Nanobody Substitutions Against an Actinomycetes Nitroreductase

The target is a nitroreductase from Actinomycetes, and the binder is a nanobody.

Target sequence, numbered sequentially from 1: MTEFNHRVITEFRANNGRAGAWGTHLVLIHHRGVRSNTARINPAMSLREGDAWLVVGSAMGAPRDPAWVVNLRAHPDIDIEAVVGGHLATIPVRATELTGDQRDTAFGRFVKIALAFASYQAKAGRTLPVIRFDPATS
Starting nanobody sequence, also numbered sequentially from 1: QVQLQESGGGLVQPGGSLRLSCAASGSLVDEYNIGWYRQPPGKQREWVATIGFFGGIRYADSVKGRFAISRDNAKNTVYLQMNDLKPEDTAVYYCNARNLEGESWGQGTQVTVSS

The predicted pose of the binder on its target:
Amino acid sequence: MTEFNHRVITEFRANNGRAGAWGTHLVLIHHRGVRSNTARINPAMSLREGDAWLVVGSAMGAPRDPAWVVNLRAHPDIDIEAVVGGHLATIPVRATELTGDQRDTAFGRFVKIALAFASYQAKAGRTLPVIRFDPATS
Amino acid sequence: QVQLQESGGGLVQPGGSLRLSCAASGSLVDEYNIGWYRQPPGKQREWVATIGFFGGIRYADSVKGRFAISRDNAKNTVYLQMNDLKPEDTAVYYCNARNLEGESWGQGTQVTVSS
């Protein structure tokens, strides 16, 4: 986690889930290393889909998936920090990687609100993974 | 790594207008939150306006209604249109680009509002 990521996380938590010009379009992903089980936190841009959240493993168009995506594939039951009903909450979720048409539809929503995601997809040389976080209520 | 270059500053009379440009290279401006900041003589740098990654636009109260930020992706440039300029708008104006990985600053452009 970079020094700049620490600043974003601090701003997010101090301002009830609002981080500057990202507004409330961020979540904090609490993920664990594949083998080490070491706890880590990454901010990611998000969209709501009903009671779920969508995120994209874009790494700004880098050719490899970000570590947090790899970790979520191994350890999909995690917490996120997100705004619910106007208030910041820590929410247990299950991460599901979308495939096929579901992935493409969800990714299209990101492109619609920020054209940069289309540029990331073009640069990456890989299909950018889209992850859905569903609340883990019984 | 985005590099930013401001231009368009100068000397203008009160009530006048200027348009500042922030030209980017190395990365696309729509990949960032782009902000304008200013540093008045002898004072701390202060936020002026932002155009966000998601397109949201925000202004400091002191410039609302007088300044307008915009983005031209084809020219990879962000603009600050400054109207009804006042002596208190005198400052070095800086462009800032910020994403989840870091931030970059331009070198600044001087705006002087004087009769």

Every structure and binding effect described here is a computational prediction; none has been measured in the laboratory.

1. Trial 1. What happens when the binder trades a large aromatic side chain for a small one? The substitutions are leucine 28 to threonine, in the first binding loop (CDR1), and phenylalanine 53 to valine, in the second (CDR2). Leu28 only grazes the target's Ser119, while Phe53 packs against the target's Met45, Ala114, Ala116, Phe117 and Tyr120. Result: the pair is predicted to strengthen binding, and both substitutions carry forward into the current lead. Val53 keeps only Met45, but the binder's Asp30 gains a hydrogen bond to Ser119 and its Glu31 now packs there too. Perhaps the smaller side chain lets the first loop settle closer, though the pair is not separated.

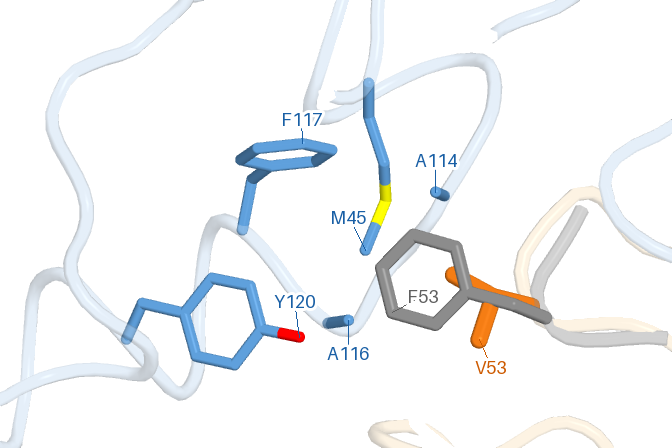
Phenylalanine 53 to valine beside the target's Met45, Ala114, Ala116, Phe117 and Tyr120, with the old side chain in gray, the new one in orange and the target in blue. Each close-up shows one of several predicted models, with close polar atoms joined by dashes; a bond that most other predictions lack is treated as absent in the text.

2. Trial 2. Can a different positive side chain stand in for an arginine? The substitutions are asparagine 33 to threonine, in CDR1, and arginine 98 to lysine, in the third binding loop (CDR3). Asn33 sits against the target's Ala21. Arg98 packs on the target's Phe4 and Trp22, and in the starting design it also forms a salt bridge with Glu11. Result: the modelled interaction gets much weaker, and the current lead stays. Neither new side chain is placed with confidence. Lysine keeps the charge but lacks arginine's broad, flat end, which may suit the two aromatic residues less well; the threonine could also contribute.

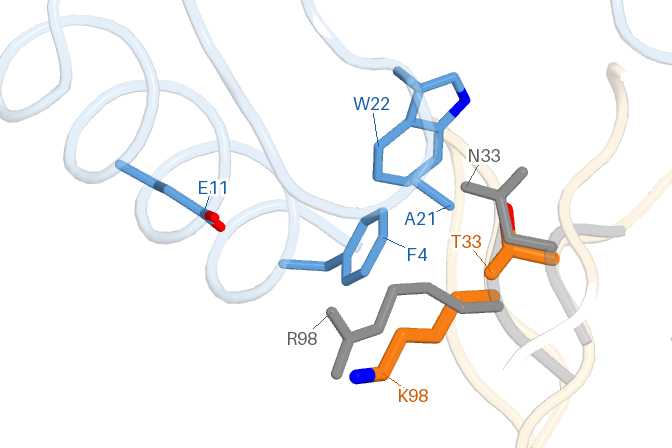
Arginine 98 to lysine and asparagine 33 to threonine, near the target's Phe4, Glu11, Ala21 and Trp22.

3. Trial 3. Does it matter which of two neighboring contacts is greasy and which is charged? The substitutions are phenylalanine 54 to glutamine, in CDR2, and arginine 98 to leucine, in CDR3. Phe54 packs against the target's His25, Met45 and Ile113, and Arg98 lies on Phe4 and Trp22. Result: predicted binding is far weaker, so neither substitution is kept. The model cannot settle on a position for either replacement. A likely factor is polarity: glutamine brings a polar group to a largely hydrophobic patch, while leucine gives up arginine's charge. The two effects cannot be told apart here.

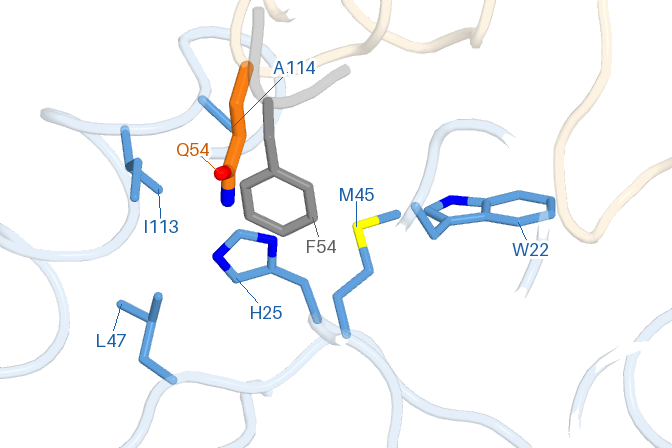
Phenylalanine 54 to glutamine, laid onto the earlier design's pose, near the target's Trp22, His25, Met45, Leu47, Ile113 and Ala114.

4. Trial 4. Would more grease in the first loop and less charge in the third help? The substitutions are threonine 28 to isoleucine, in CDR1, and glutamate 101 to serine, in CDR3. Thr28 has only a marginal contact with the target's Ser119, and Glu101 packs on Met60. Result: the pair is predicted to weaken binding, and the current lead is unchanged. Both new residues keep their old neighbors, but the binder's Asp30 loses its hydrogen bond to Ser119. That loss may be part of the cost; the contacts do not show which substitution causes it.

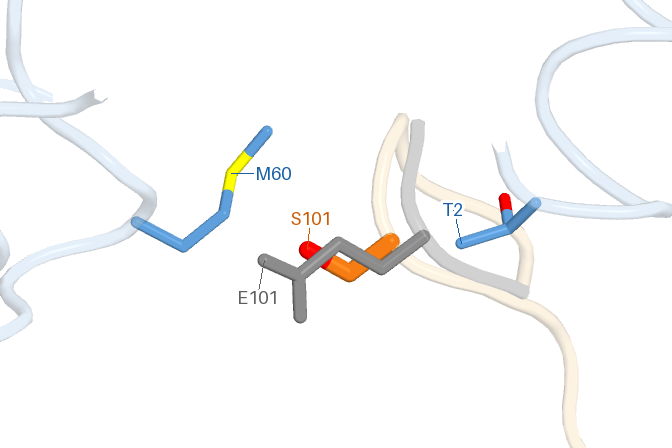
Glutamate 101 to serine, near the target's Thr2 and Met60.

5. Trial 5. Does an aromatic residue at position 53 pay off if it can also form a hydrogen bond? The substitutions are aspartate 30 to glutamate, in CDR1, and valine 53 to tyrosine, in CDR2. Asp30 packs on the target's Leu115 and hydrogen-bonds to Ser119; Val53 rests on Met45. Result: the pair is predicted to impair binding, and the lead keeps Asp30 and Val53. This happens despite new contacts: Tyr53 hydrogen-bonds to Trp22 and packs on Trp22, Met45, Ala114 and Ala116. Meanwhile, Glu30 loses Leu115, and the binder's Leu100 loses Met45. The bulk of tyrosine may disturb its surroundings, but the longer glutamate could share the blame.

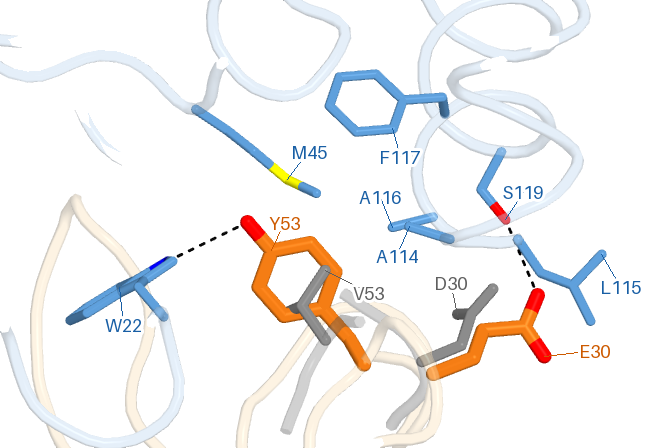
Valine 53 to tyrosine and aspartate 30 to glutamate, near the target's Trp22, Met45, Ala114, Leu115, Ala116, Phe117 and Ser119.

6. Trial 6. How much freedom is there at the tip of the third loop? The substitutions are asparagine 99 to aspartate and leucine 100 to methionine, both in CDR3. Asn99 packs on the target's Met60. Leu100 reaches a hydrophobic group made up of Val8, Trp22, Leu26, Pro43 and Met45. Result: predicted binding is much weaker, and both original residues remain. Neither replacement has a reliable modelled position. Aspartate adds a negative charge beside a nonpolar methionine, while methionine 100 stays hydrophobic but changes shape; either could be responsible.

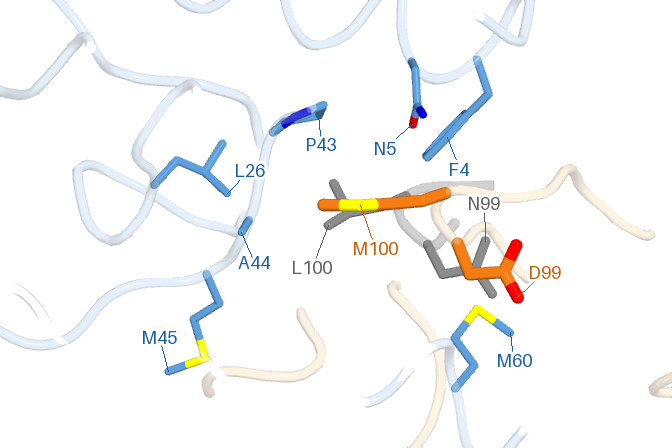
Leucine 100 to methionine and asparagine 99 to aspartate, near the target's Phe4, Asn5, Leu26, Pro43, Ala44, Met45 and Met60.

7. Trial 7. Could a larger hydrophobic side chain fill the leucine's site better? The substitutions are leucine 100 to phenylalanine and glycine 102 to tyrosine, both in CDR3. Leu100 is surrounded by the target's Val8, Trp22, Leu26, Pro43 and Met45, while Gly102 makes only light contact with Phe4. Result: the modelled interaction becomes far weaker, and nothing is carried forward. The model is unsure where either aromatic ring goes. Both substitutions add considerable bulk, so crowding is a reasonable inference, but the trial does not say at which position.

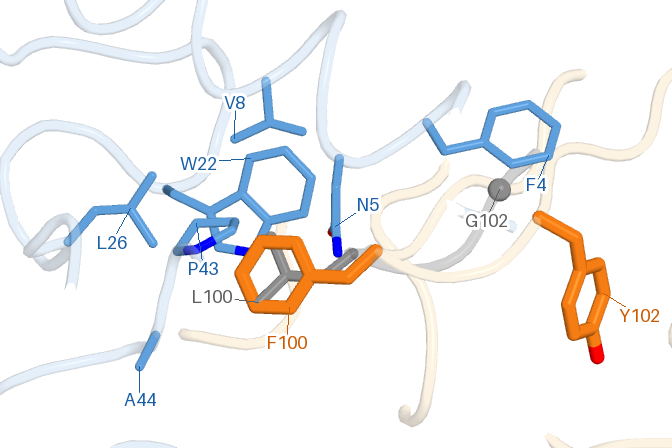
Leucine 100 to phenylalanine and glycine 102 to tyrosine, near the target's Phe4, Asn5, Val8, Trp22, Leu26, Pro43 and Ala44.

8. Trial 8. Can valine replace phenylalanine at position 54, next door to the valine already in the lead? The substitutions are phenylalanine 54 to valine, in CDR2, and glutamate 101 to methionine, in CDR3. Phe54 packs on the target's His25, Met45 and Ile113, and Glu101 on Met60. Result: binding is predicted to weaken, so Phe54 and Glu101 stay. Both new side chains touch the same target residues as before, and the binder's Asn33 gains Trp22. However, Asp30 and Glu31 lose their contacts with Ser119, and Leu100 loses Met45. Valine offers less hydrophobic surface than phenylalanine, which may matter here.

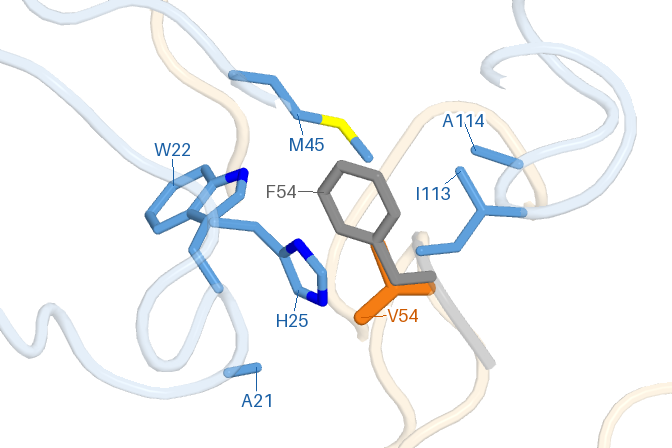
Phenylalanine 54 to valine, near the target's Ala21, Trp22, His25, Met45, Ile113 and Ala114.

9. Trial 9. What does a positive charge do at the center of the third loop's contact? The only substitution is leucine 100 to lysine, in CDR3. The leucine packs on the target's Val8, Trp22, Leu26, Pro43 and Met45. Result: the substitution is predicted to weaken binding severely, and leucine is retained. With no second substitution, the loss belongs to this one. Lysine has no confident position in the model. The probable reason is the cost of placing a charged group among mostly nonpolar neighbors.

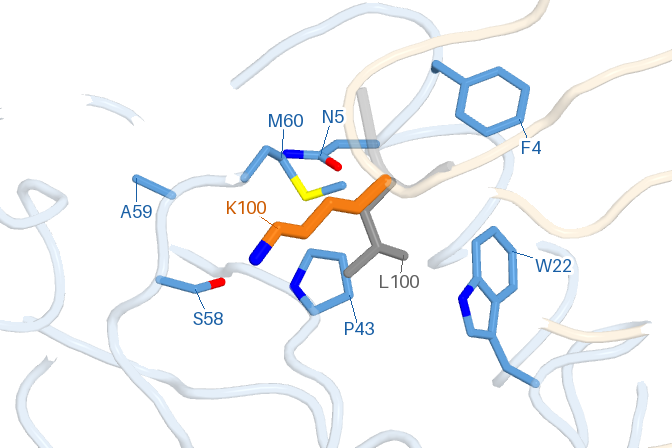
Leucine 100 to lysine, laid onto the earlier design's pose, near the target's Phe4, Asn5, Trp22, Pro43, Ser58, Ala59 and Met60.

10. Trial 10. Does phenylalanine at position 100 fare differently with another partner? The substitutions are glycine 52 to aspartate, in CDR2, and leucine 100 to phenylalanine, in CDR3. Gly52 lightly touches the target's Ala21, and Leu100 packs on Val8, Trp22, Leu26, Pro43 and Met45. Result: predicted binding again falls steeply, leaving the lead as it was. Neither side chain can be placed reliably. Phenylalanine's extra size may be a poor fit for the leucine's site, but aspartate also puts a charge near a small, nonpolar alanine.

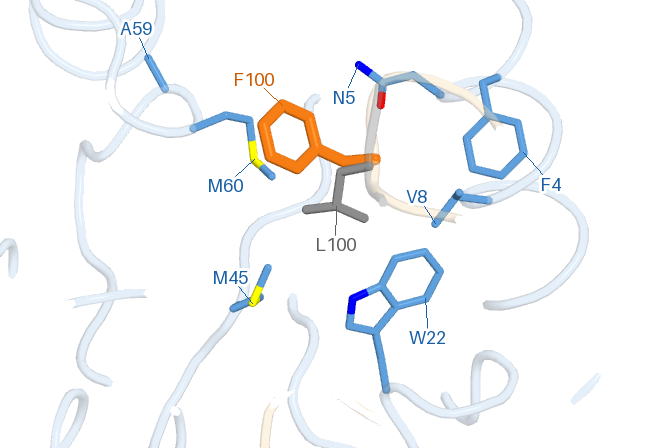
Leucine 100 to phenylalanine, laid onto the earlier design's pose, near the target's Phe4, Asn5, Val8, Trp22, Met45, Ala59 and Met60.

11. Trial 11. Can two glycines be exchanged for side chains that reach the target? The substitutions are glycine 52 to valine, in CDR2, and glycine 102 to arginine, in CDR3. Gly52 has a faint contact with the target's Ala21, and Gly102 has one with Phe4. Result: the modelled interaction gets much weaker, and both glycines stay. The new residues do find partners: Val52 packs on Ala21 and Arg102 on Met60. Yet the binder's Asp30 and Glu31 lose their contacts with Ser119. Added bulk may shift the loops, outweighing the local gains.

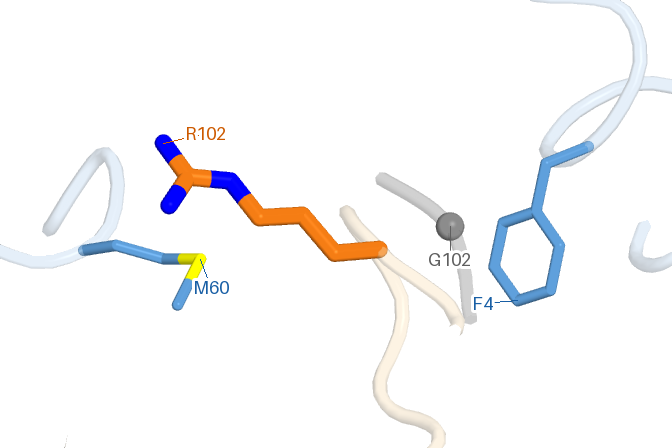
Glycine 102 to arginine, near the target's Phe4 and Met60.

12. Trial 12. How much do the binder's acidic residues contribute? The substitutions are glutamate 31 to arginine, in CDR1, and glutamate 103 to aspartate, in CDR3. Glu31 forms a salt bridge with the target's Lys123 and packs on Ala116, Ser119 and Tyr120. Glu103 forms one with Arg7 and packs on Phe4. Result: the pair is predicted to weaken binding drastically, and both glutamates remain. The model has no firm position for either replacement. Arginine 31 would set a positive charge against Lys123, a likely source of repulsion; aspartate keeps its charge but is shorter, and its share is unknown.

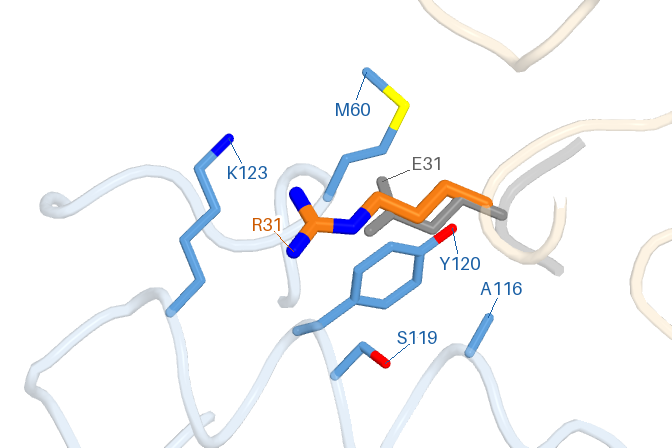
Glutamate 31 to arginine, near the target's Met60, Ala116, Ser119, Tyr120 and Lys123.

13. Trial 13. Will longer or greasier side chains make better use of the target's Met60? The substitutions are asparagine 99 to glutamine and glutamate 101 to isoleucine, both in CDR3. Each original residue packs on Met60. Result: predicted binding is weaker, so the pair is dropped. Both replacements still pack on Met60, and Gln99 adds a hydrogen bond to Tyr120. The backbone of the binder's Glu31 also bonds to Tyr120, its Tyr32 reaches Met60, and its Asn33 reaches Trp22. Against that, Asp30 loses its hydrogen bond to Ser119 and Leu100 loses Met45. Those losses may outweigh the gains, but the contacts do not settle it.

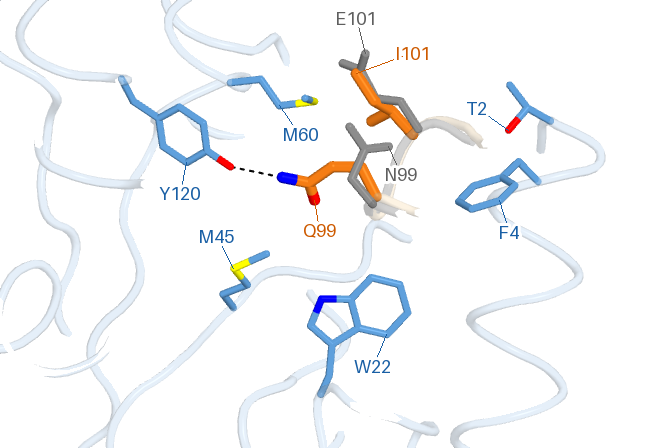
Asparagine 99 to glutamine and glutamate 101 to isoleucine, near the target's Thr2, Phe4, Trp22, Met45, Met60 and Tyr120.

14. Trial 14. Can a ring replace the acid at position 30? The only substitution is aspartate 30 to histidine, in CDR1. Asp30 packs on the target's Leu115 and hydrogen-bonds to Ser119. Result: the change is predicted to improve binding, and His30 joins the current lead. Histidine keeps the hydrogen bond and the Leu115 contact, and it also packs on Ala116 and Ser119. Its larger side chain probably covers more of the target while remaining polar enough to bond with the serine.

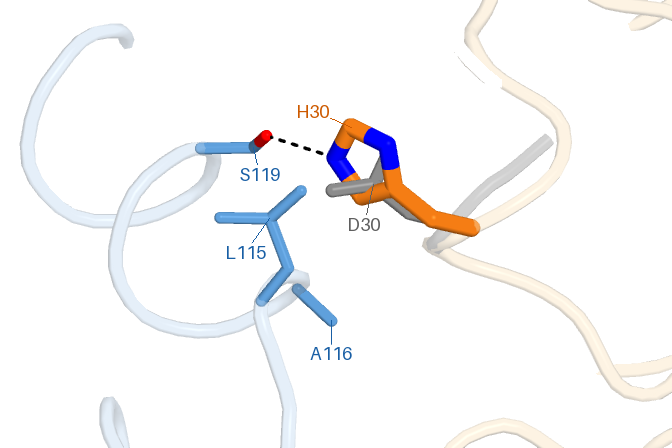
Aspartate 30 to histidine, near the target's Leu115, Ala116 and Ser119.

15. Trial 15. Would hydrophobic residues suit positions 33 and 102? The substitutions are asparagine 33 to leucine, in CDR1, and glycine 102 to phenylalanine, in CDR3. Asn33 packs on the target's Ala21 and Trp22, while Gly102 merely brushes Phe4. Result: predicted binding is far weaker, and the lead is unchanged. Neither new side chain settles in the model. Leucine loses asparagine's polarity, and phenylalanine adds a large ring where there was no side chain; either or both may do the damage.

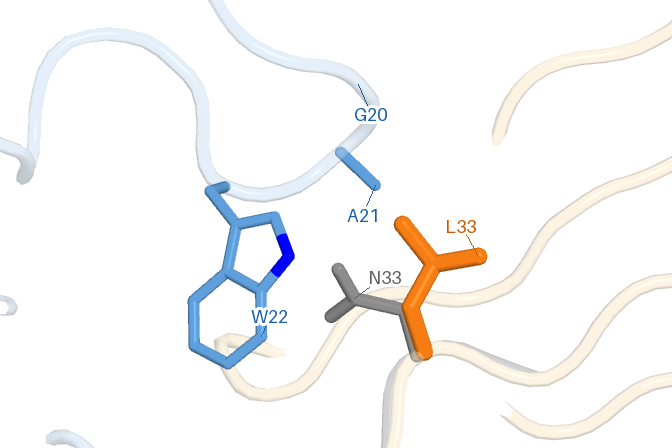
Asparagine 33 to leucine, near the target's Gly20, Ala21 and Trp22.

16. Trial 16. Is there something to gain at the edge of the second loop? The only substitution is arginine 58 to leucine, in CDR2. Arg58 has just a slight contact with the target's Gly20. Result: predicted binding is essentially unchanged, and the lead keeps Arg58. Leu58 packs on Gly20 and Ala21, so the extra contact brings no predicted benefit. Its hydrophobic gain may be offset by the loss of arginine's charge, though the contacts do not show this.

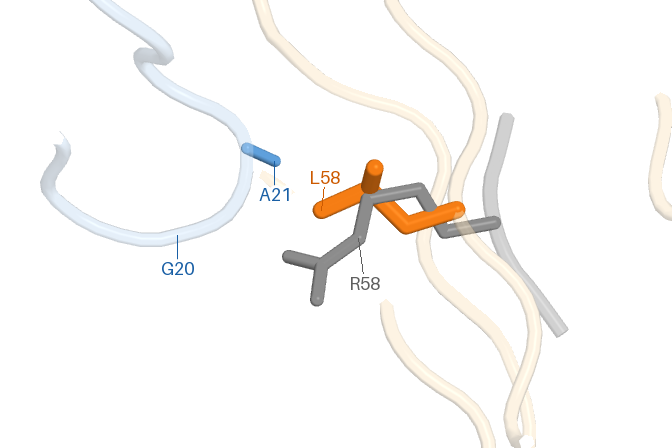
Arginine 58 to leucine, near the target's Gly20 and Ala21.

17. Trial 17. What if the second loop offers more hydrophobic surface to the target's Ala21? The substitutions are threonine 50 to valine and glycine 56 to isoleucine, both in CDR2. Thr50 barely meets Ala21, and Gly56 has no steady contact with the target. Result: the modelled interaction gets stronger, and both substitutions are carried forward. Val50 and Ile56 each pack on Ala21. Nonpolar side chains meeting a nonpolar alanine is a plausible reason, but the trial does not divide the credit between them.

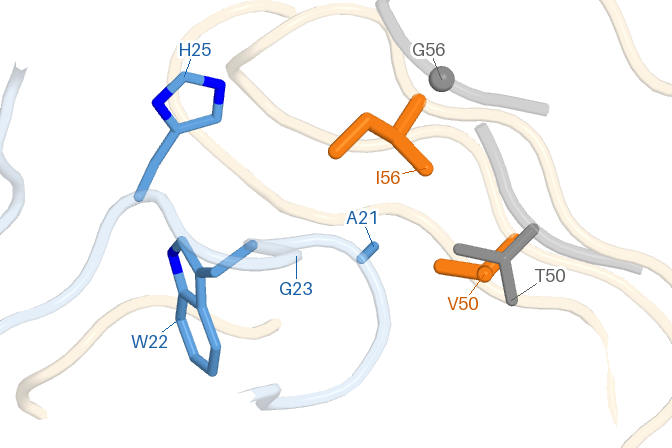
Glycine 56 to isoleucine and threonine 50 to valine, near the target's Ala21, Trp22, Gly23 and His25.

The final lead carries threonine 28, histidine 30, valine 50, valine 53 and isoleucine 56. It is predicted to bind far more strongly than the starting design, with a confidently modelled interface.

Final nanobody sequence: QVQLQESGGGLVQPGGSLRLSCAASGSTVHEYNIGWYRQPPGKQREWVAVIGVFGIIRYADSVKGRFAISRDNAKNTVYLQMNDLKPEDTAVYYCNARNLEGESWGQGTQVTVSS

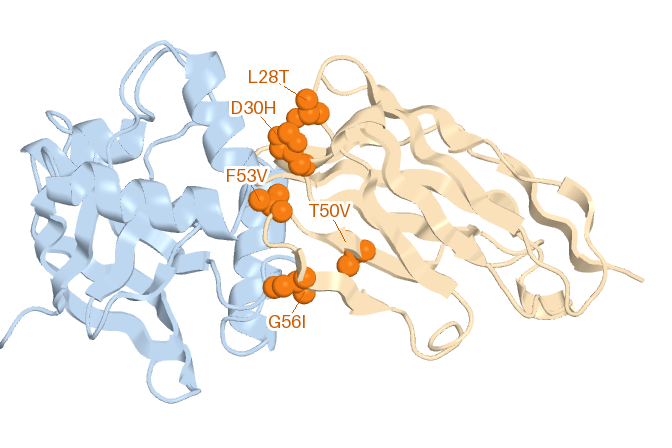
The whole final complex, with the target in pale blue, the binder in pale orange and the side chains that differ from the start as orange spheres.

What this target wants from a binder

The predictions favor a hydrophobic center with charged and polar contacts around it. At position 100, keep leucine: lysine alone is predicted to be very harmful, and methionine and phenylalanine also fail, though only in pairs. At position 54, phenylalanine looks best, since glutamine and valine both accompany losses. Its neighbor, position 53, seems to prefer the small valine to an aromatic residue, again judging from paired substitutions.

Around that center, keep Glu31 opposite the target's Lys123 and Glu103 opposite its Arg7, and avoid reversing the charge at 31. Arg98, lying on Phe4 and Trp22, is best left alone. Position 30 favors histidine, the clearest single gain, which packs while holding its hydrogen bond to Ser119. Asn33 also looks worth keeping, as threonine and leucine both appear in much weaker pairs.

Near the target's Ala21, valine at 50 and isoleucine at 56 are favored together, but contact with that alanine is no guarantee: valine at 52 appears in a much weaker pair, and leucine at 58 changes nothing. Glycines 52 and 102 are safest without side chains. Asn99 and Glu101, both on Met60, have no predicted improvement among the replacements tried, although every one of those was tested in a pair.

The broader lesson is that added contacts do not ensure stronger predicted binding. A new side chain should also leave the contacts of Leu100 and the first loop intact.